Interviewer: How can a small helical protein grip a surface that mixes acidic side chains, glycine-rich loops and a few nonpolar patches, when water competes for every polar group? That is the problem at this site on the Activator of Hsp90 ATPase homologue 1/2-like C-terminal domain-containing protein.

The target sequence is: MKSIQQKYIINAPLAKVWQALVDPSLIEDWGGGPAKMGDQAGFEFELWGGDIYGKNIEVVPQSKLVQEWTAGEWNQPSKVTLTLSGKGNKTTVELLHEDVPDGETLEFEDGWKTNYLGPLKEYAENFL

The starting design, an 82-residue minibinder, is: MTKEEIEELYKIAKEKWHEVHAFAKEKLSKKERKELAKKYPQGEIYRKLFIATKNSNPELAKYYFEKFMEHLEKIVEIAKKK

Structure prediction before any mutation:
């Protein structure tokens, strides 16, 4: 099991970036859909039509989202922590993704950049 | 074309996309769906271009909507043969 850490500086307000993480319609716009998502602890979510699925563990609005993530037939969920901070028109998002299966670490490292937080950043900066 | 008309196209596209994705998932394995996405990358391109243009250039957005819907129909036809 391995960990992934990434940091993004997004030129958009904190509230807008938060909505791009928890609003399924916005998730679908930036490329994470078909999506089921909500902003409550315990919410069972799906991303990319269920290719990734899991559950919200901790939700602190505009500050922290902790989720269990499972891909396919993994034996155990992984853990994703997204921490947001910022002021005005600039938001920092810090990713910690723990308990990633060793064989999947490089794919998920790249996938966060190319399929999730990268597209989310572009969307929030240009369309929100 | 009005903003209301383009938002209706957006709703139509999303509903169809959800239907087609569910149908493809029923008929095709994850590996087969990944290979299909590699073979026909234009679907995601048209979807993103529709989103990018729907508020700034509705005529162009309508064109991308139509191309995306054509792509979705092609995916349905391929999945039916499985």
């Amino acid at each position: 099991m391995k960990s992934i850490q990434q940091k993004y500086i997004i030129n958009a307000p904190l509230a807008k970036v938060w909505q791009a993480l928890v609003d399924p319609s916005l998730i679908e716009d930036w490329g994470g859909g078909p999506a089921k998502m909500g902003d409550q602890a315990g919410f069972e979510f799906e991303l990319w039509g269920g290719d990734i699925y899991g559950k919200n563990i901790e939700v602190v609005p505009q500050s922290k989202l902790v989720q269990e993530w499972t891909a396919g037939e993994w034996n155990q969920p992984s853990k994703v922590t997204l921490t947001l901070s910022g002021k005005g028109n600039k938001t920092t998002v810090e990713l910690l993704h723990e308990d990633v299966p060793d064989g999947e670490t490089l794919e998920f490292e790249d996938g966060w950049k190319t399929n999730y937080l990268g597209p989310l950043k572009e969307y929030a900066e240009n369309f929100l | 074309m009005t903003k209301e008309e383009i938002e209706e196209l957006y709703k139509i596209a999303k509903e169809k996309w959800h239907e087609v994705h569910a149908f493809a998932k029923e008929k095709l394995s994850k590996k087969e769906r990944k290979e299909l996405a590699k073979k026909y990358p234009q679907g995601e391109i048209y979807r993103k271009l529709f989103i990018a243009t729907k508020n700034s250039n509705p005529e162009l957005a309508k064109y991308y909507f139509e191309k995306f819907m054509e792509h979705l129909e092609k995916i349905v036809e391929i999945a039916k043969k499985k």

Designer: Each contact has to make up for the water it displaces. All the structures and binding outcomes here are computed predictions, not measurements.

Interviewer: Is the Glu44Ile variant an improvement over the starting design?

Designer: No, it is predicted to be a large step backward. Glu44, on the binder's third helix, only grazes the target's Gly31, yet with isoleucine no reliable bound arrangement emerges. That faint contact doesn't explain so large a loss.

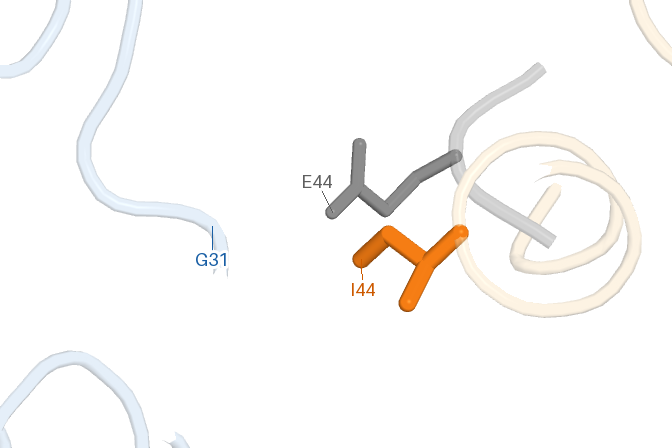
Glu44Ile near the target's Gly31, with the old side chain gray, the new one orange and target residues blue. Each close-up shows one of several predicted models, with close polar atoms joined by dashes; some don't hold up in repeat predictions, and the text doesn't count them.

Interviewer: Does Lys14Leu/Lys25Gly/Lys30Leu compromise recognition of the target?

Designer: Yes, predicted recognition suffers badly. Lys14 hydrogen-bonds to the target's Ser25 and forms salt bridges with its Glu28 and Asp29. Lys25 bonds to the target's Gly49 backbone, and Lys30 rests against its Asp51. None of the replacements holds a lasting contact, and the binder shifts. Removing positive charge from beside an acidic surface plausibly hurts, but no single edit can be blamed.

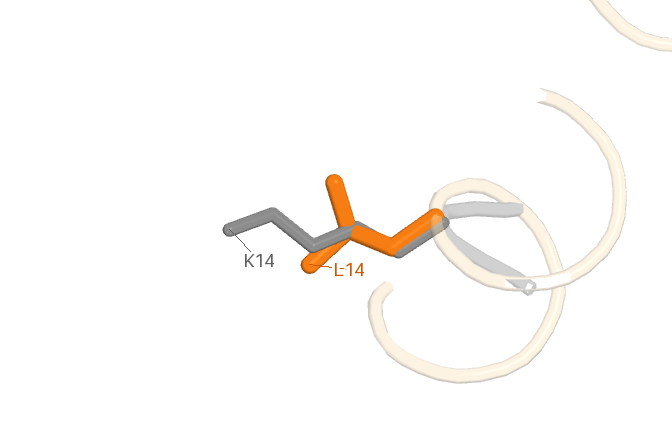
Lys14Leu, with the old binder laid onto the new pose and no target residue close enough to draw.

Interviewer: What is the impact of His21Glu/Arg47Glu/Ala52Ile on binding strength?

Designer: Predicted strength falls sharply. Beforehand, His21 lies against the target's Pro34 and Gly49, Arg47 bonds to the backbone of its Glu28 and Asp29, and Ala52 touches its Phe127. Afterward, the binder has no convincing placement. The acidic site may repel the new glutamates, though the three effects can't be separated.

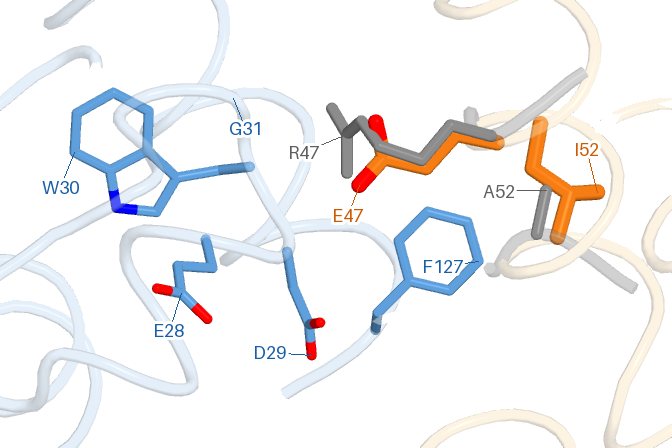
Arg47Glu and Ala52Ile, with the variant laid onto the earlier pose, beside the target's Glu28, Asp29, Trp30, Gly31 and Phe127.

Interviewer: Is Lys30Phe an improvement over the starting design?

Designer: Yes, a predicted improvement, and it becomes the best design so far. On the binder's second helix, phenylalanine lies against the target's Asp51 as lysine does, while the binder's Lys14 loses its salt bridge to the target's Asp29. A rigid ring may offer a better packing surface than a flexible chain.

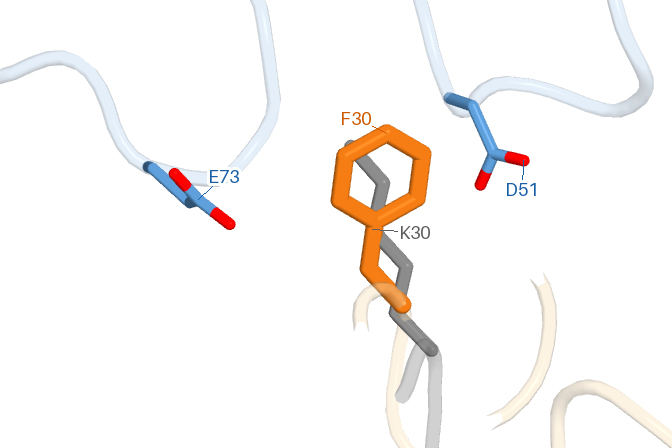
Lys30Phe beside the target's Asp51 and Glu73.

Interviewer: With Phe30 carried forward, does Lys14Glu/Glu44Asp/Arg47Lys compromise recognition?

Designer: Yes, modelled recognition is severely compromised. Lys14 normally engages the target's Ser25 and Glu28, Glu44 skims its Gly31, and Arg47 bonds to its backbone. The variant finds no dependable way to dock. Glutamate facing the target's Glu28 suggests repulsion, but the two conservative edits may contribute too.

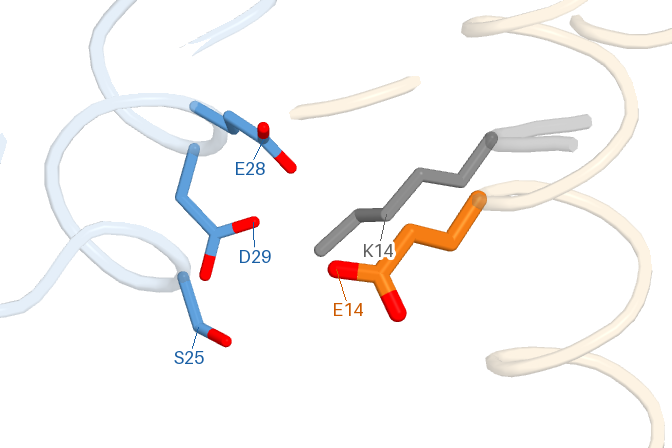
Lys14Glu beside the target's Ser25, Glu28 and Asp29.

Interviewer: How does Lys25Tyr affect binding strength?

Designer: Computed strength decreases. Lys25, on the binder's first helix, donates a hydrogen bond to the target's Gly49 backbone, whereas tyrosine just leans on the neighboring Gly50. That seems a poor trade, even with the binder's Lys14 regaining its salt bridge to the target's Asp29.

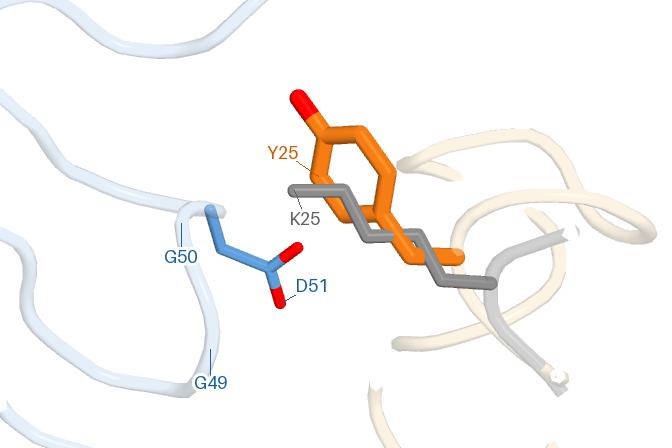
Lys25Tyr beside the target's Gly49, Gly50 and Asp51.

Interviewer: Does His18Lys improve on the best design so far?

Designer: No, the prediction is a step backward. His18, also on the first helix, hydrogen-bonds to the target's Glu28 and sits against its Pro34. Lysine keeps the proline contact and makes a salt bridge with the glutamate. Since that looks favorable, the ring's particular fit may matter more than charge.

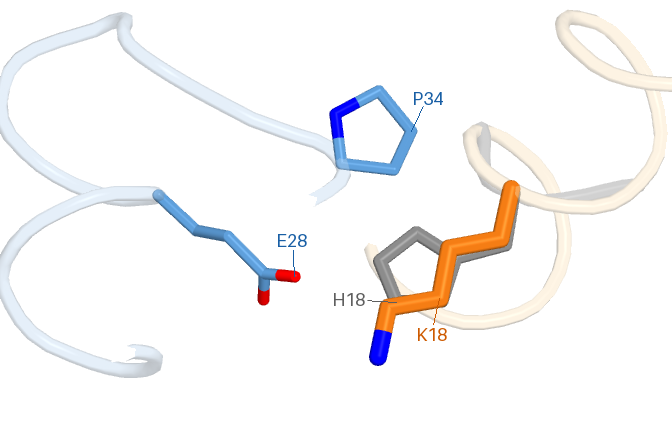
His18Lys beside the target's Glu28 and Pro34.

Interviewer: Does Phe30Tyr/Arg33Tyr/Lys48Arg compromise recognition?

Designer: Yes, predicted recognition is far poorer. Tyr30 adds a hydrogen bond to the target's Asp51, but Tyr33 gives up arginine's salt bridge to that residue, and Arg48 loses lysine's glancing contact with the target's Trp30. The binder's Lys34 also switches from the target's Glu107 to Asp51, and the binder's Arg47 releases the target's Asp29 backbone. This variant alone can't apportion the damage.

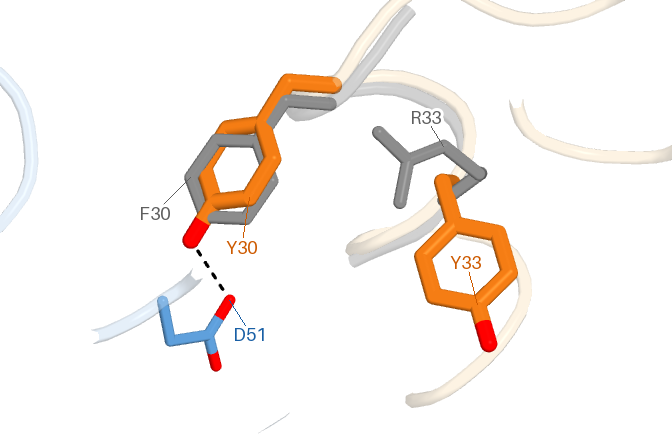
Phe30Tyr and Arg33Tyr near the target's Asp51, with the old binder laid onto the new pose.

Interviewer: What does Ala52Asp do to binding strength?

Designer: Predicted strength is essentially unaffected, so alanine stays. Either side chain touches the target's Phe127 from the third helix. The binder's Lys48 gains a salt bridge to the target's Glu122, while the binder's Lys14 loses its hydrogen bond to the target's Ser25, and these changes may offset each other.

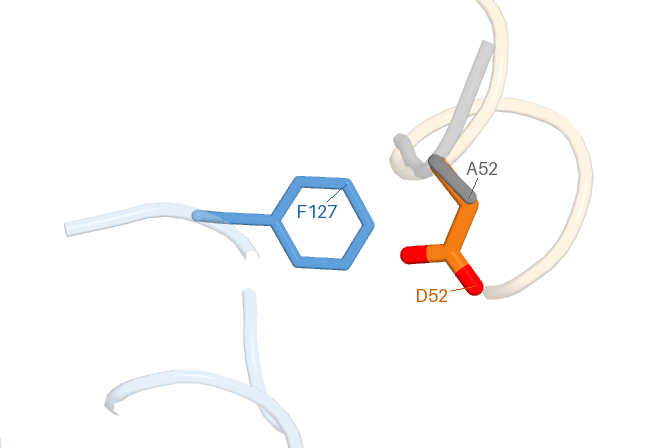
Ala52Asp beside the target's Phe127.

Interviewer: Is Arg33Tyr alone an improvement?

Designer: No, it is a large predicted setback. Arg33, on the second helix, pairs with the target's Asp51, while tyrosine finds no stable partner. That points to an important salt bridge, and this edit could suffice to explain the earlier triple variant containing it.

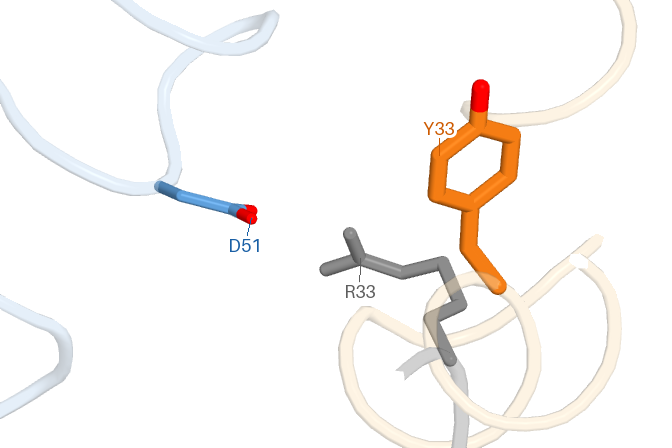
Arg33Tyr beside the target's Asp51.

Interviewer: Does His18Tyr compromise recognition?

Designer: Yes, computed recognition drops steeply. Like histidine, tyrosine hydrogen-bonds to the target's Glu28 and touches its Pro34, and it also presses against that glutamate, so the contacts don't explain the drop. Taken with the lysine result, it suggests that longer side chains fit poorly here.

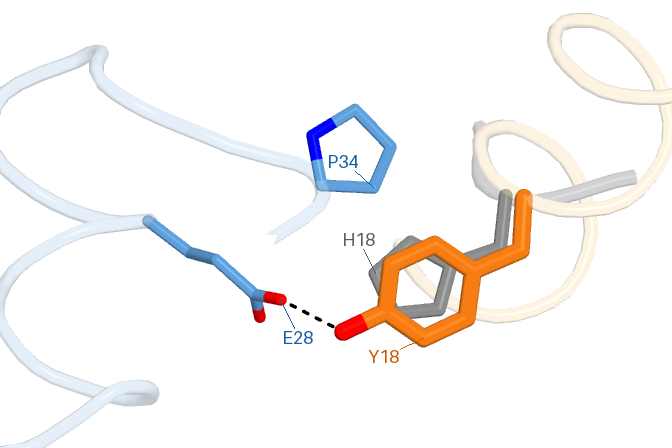
His18Tyr beside the target's Glu28 and Pro34.

Interviewer: What is the impact of His21Phe on binding strength?

Designer: Predicted strength increases, making this the best design so far. On the first helix, histidine contacts the target's Pro34 and Gly49 and hydrogen-bonds to its Trp48 backbone. Phenylalanine gives up the bond but nestles against all three residues. A nonpolar ring probably suits this proline and tryptophan patch, and it is cheaper to take out of water.

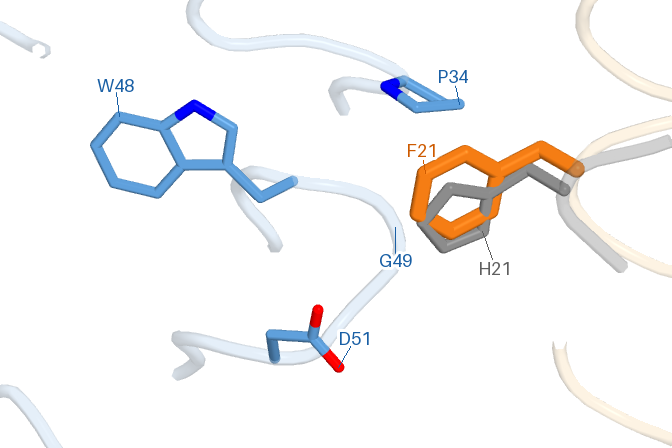
His21Phe beside the target's Pro34, Trp48, Gly49 and Asp51.

Interviewer: With Phe21 and Phe30 in place, is Ala37Arg an improvement?

Designer: No, modelled binding takes a step backward. Ala37, on the second helix, has no regular contact with the target, and arginine only brushes the target's Asp51. The long side chain apparently earns little here, though the contacts don't show why it does harm.

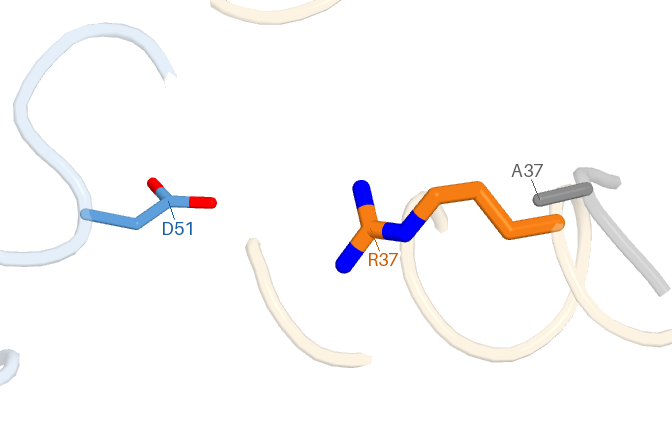
Ala37Arg near the target's Asp51.

Interviewer: Does Lys14Glu/Phe30Tyr/Ile51Leu compromise recognition?

Designer: Yes, recognition is expected to be much worse. The original residues meet the target's Glu28, Asp51 and Asp29, respectively, and the variant yields no trustworthy complex. Charge reversal at binder position 14 is again a suspect, but it is never tested alone.

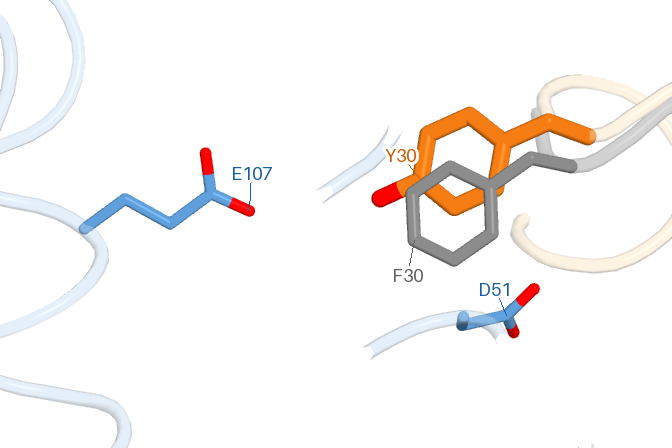
Phe30Tyr near the target's Asp51 and Glu107, with the variant laid onto the earlier pose.

Interviewer: How does Trp17Arg/Phe23Lys/Ala37Arg affect binding strength?

Designer: Computed strength increases, and all three edits join the best design so far. Trp17, on the first helix, lies across the target's Glu28, Gly33 and Pro34. Arginine instead forms a salt bridge with that glutamate and hydrogen-bonds to the target's backbone at Gly31 and Gly33. Binder position 23 has no persistent target contact before or after, while Arg37 now makes a salt bridge with the target's Asp51.

Elsewhere, the binder's Phe30 gains contact with the target's Ala71 and Gly72, while the binder's Lys14 loses its salt bridge to the target's Glu28. Arginine plausibly suits a glycine loop, where the backbone is easy to reach. Still, no one edit gets the credit, and since Ala37Arg alone fares worse, any benefit from it seems to depend on its companions.

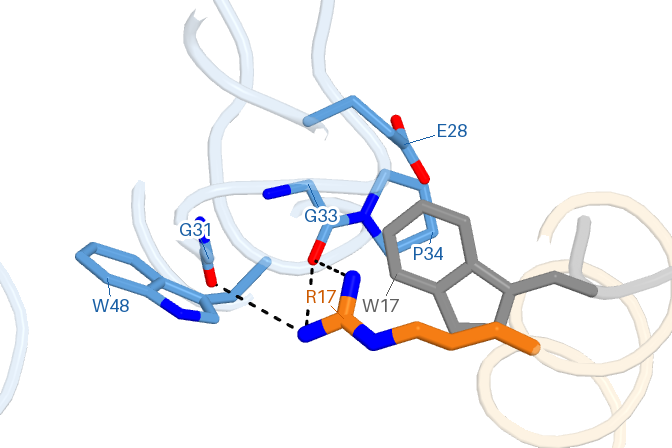
Trp17Arg beside the target's Glu28, Gly31, Gly33, Pro34 and Trp48.

Interviewer: Is Lys25Tyr an improvement on this new background?

Designer: No, it is again a predicted step backward. The hydrogen bond to the target's Gly49 backbone disappears, and this time tyrosine keeps no consistent contact. A loss on both backgrounds suggests that the bond matters.

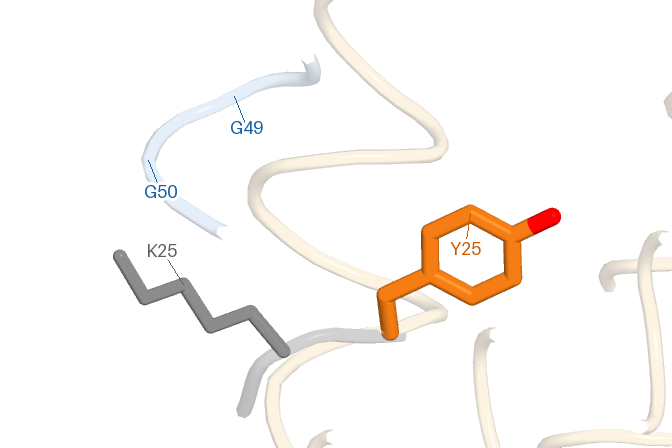
Lys25Tyr near the target's Gly49 and Gly50.

Interviewer: Does Arg47Gln compromise recognition?

Designer: Yes, predicted recognition weakens. From the third helix, arginine bonds to the target's backbone at Glu28 and Asp29, whereas glutamine reaches only Glu28. The binder's Lys48 and Ile51 pick up contacts with the target's Glu122 and Asp29, respectively, but these apparently can't replace arginine's reach and charge.

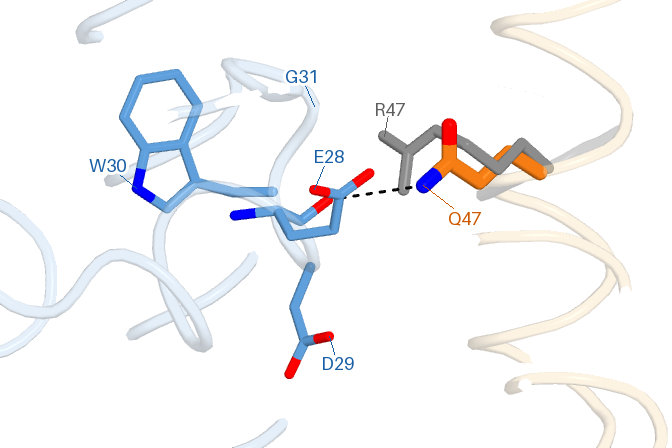
Arg47Gln beside the target's Glu28, Asp29, Trp30 and Gly31.

Interviewer: What does Glu73Lys do to binding strength?

Designer: Modelled strength is about the same, so the edit isn't kept. Neither residue engages the target from the binder's fourth helix, although the binder's Ile51 regains contact with the target's Asp29. Positive charge away from the interface seems to offer little.

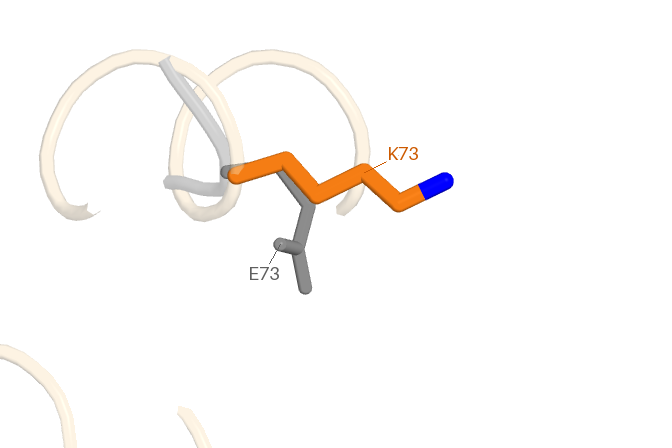
Glu73Lys, with no target residue close enough to draw.

Interviewer: Which design is the best overall?

Designer: The one carrying Trp17Arg/His21Phe/Phe23Lys/Lys30Phe/Ala37Arg. It is predicted to bind far better than the starting design, and its interface is modelled with confidence.

Its sequence is: MTKEEIEELYKIAKEKRHEVFAKAKEKLSFKERKELRKKYPQGEIYRKLFIATKNSNPELAKYYFEKFMEHLEKIVEIAKKK

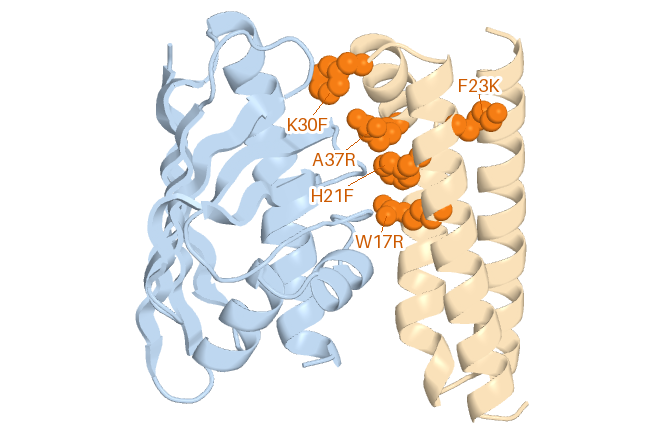
The whole final complex, with the target pale blue, the binder pale orange and the side chains that differ from the start as orange spheres.

Interviewer: So what does this target want from a binder?

Designer: The predictions favor positive side chains placed where they meet an acid or an exposed backbone. On the binder's first helix, that means Arg17 at the target's Glu28 and the glycine loop beyond it, and Lys25 at the target's Gly49. On the second helix, Arg33 and Arg37 pair with the target's Asp51, while Lys34 and Lys38 face its Glu104 and Glu107 patch. On the third, Arg47 holds the target's backbone at Glu28 and Asp29. The support for Arg17 and Arg37 comes only as a set with Lys23.

Among those charges, the predictions favor rings that fit: the binder's Phe21 against the target's Pro34 and Trp48, Phe30 against its Asp51, Ala71 and Gly72, and a compact His18 against its Glu28 and Pro34. The binder's Tyr10 also bonds to the target's Asp29, though no edit probes it, and binder position 52 accepts alanine or aspartate.

They disfavor tyrosine at binder positions 18, 25 and 33, lysine at 18, glutamine at 47 and, for unclear reasons, isoleucine at 44. Acids at 14, 21 or 47 look risky too, although that evidence comes only from combined edits. Above all, they favor giving each charge a partner it can reach over simply making the binder more positive.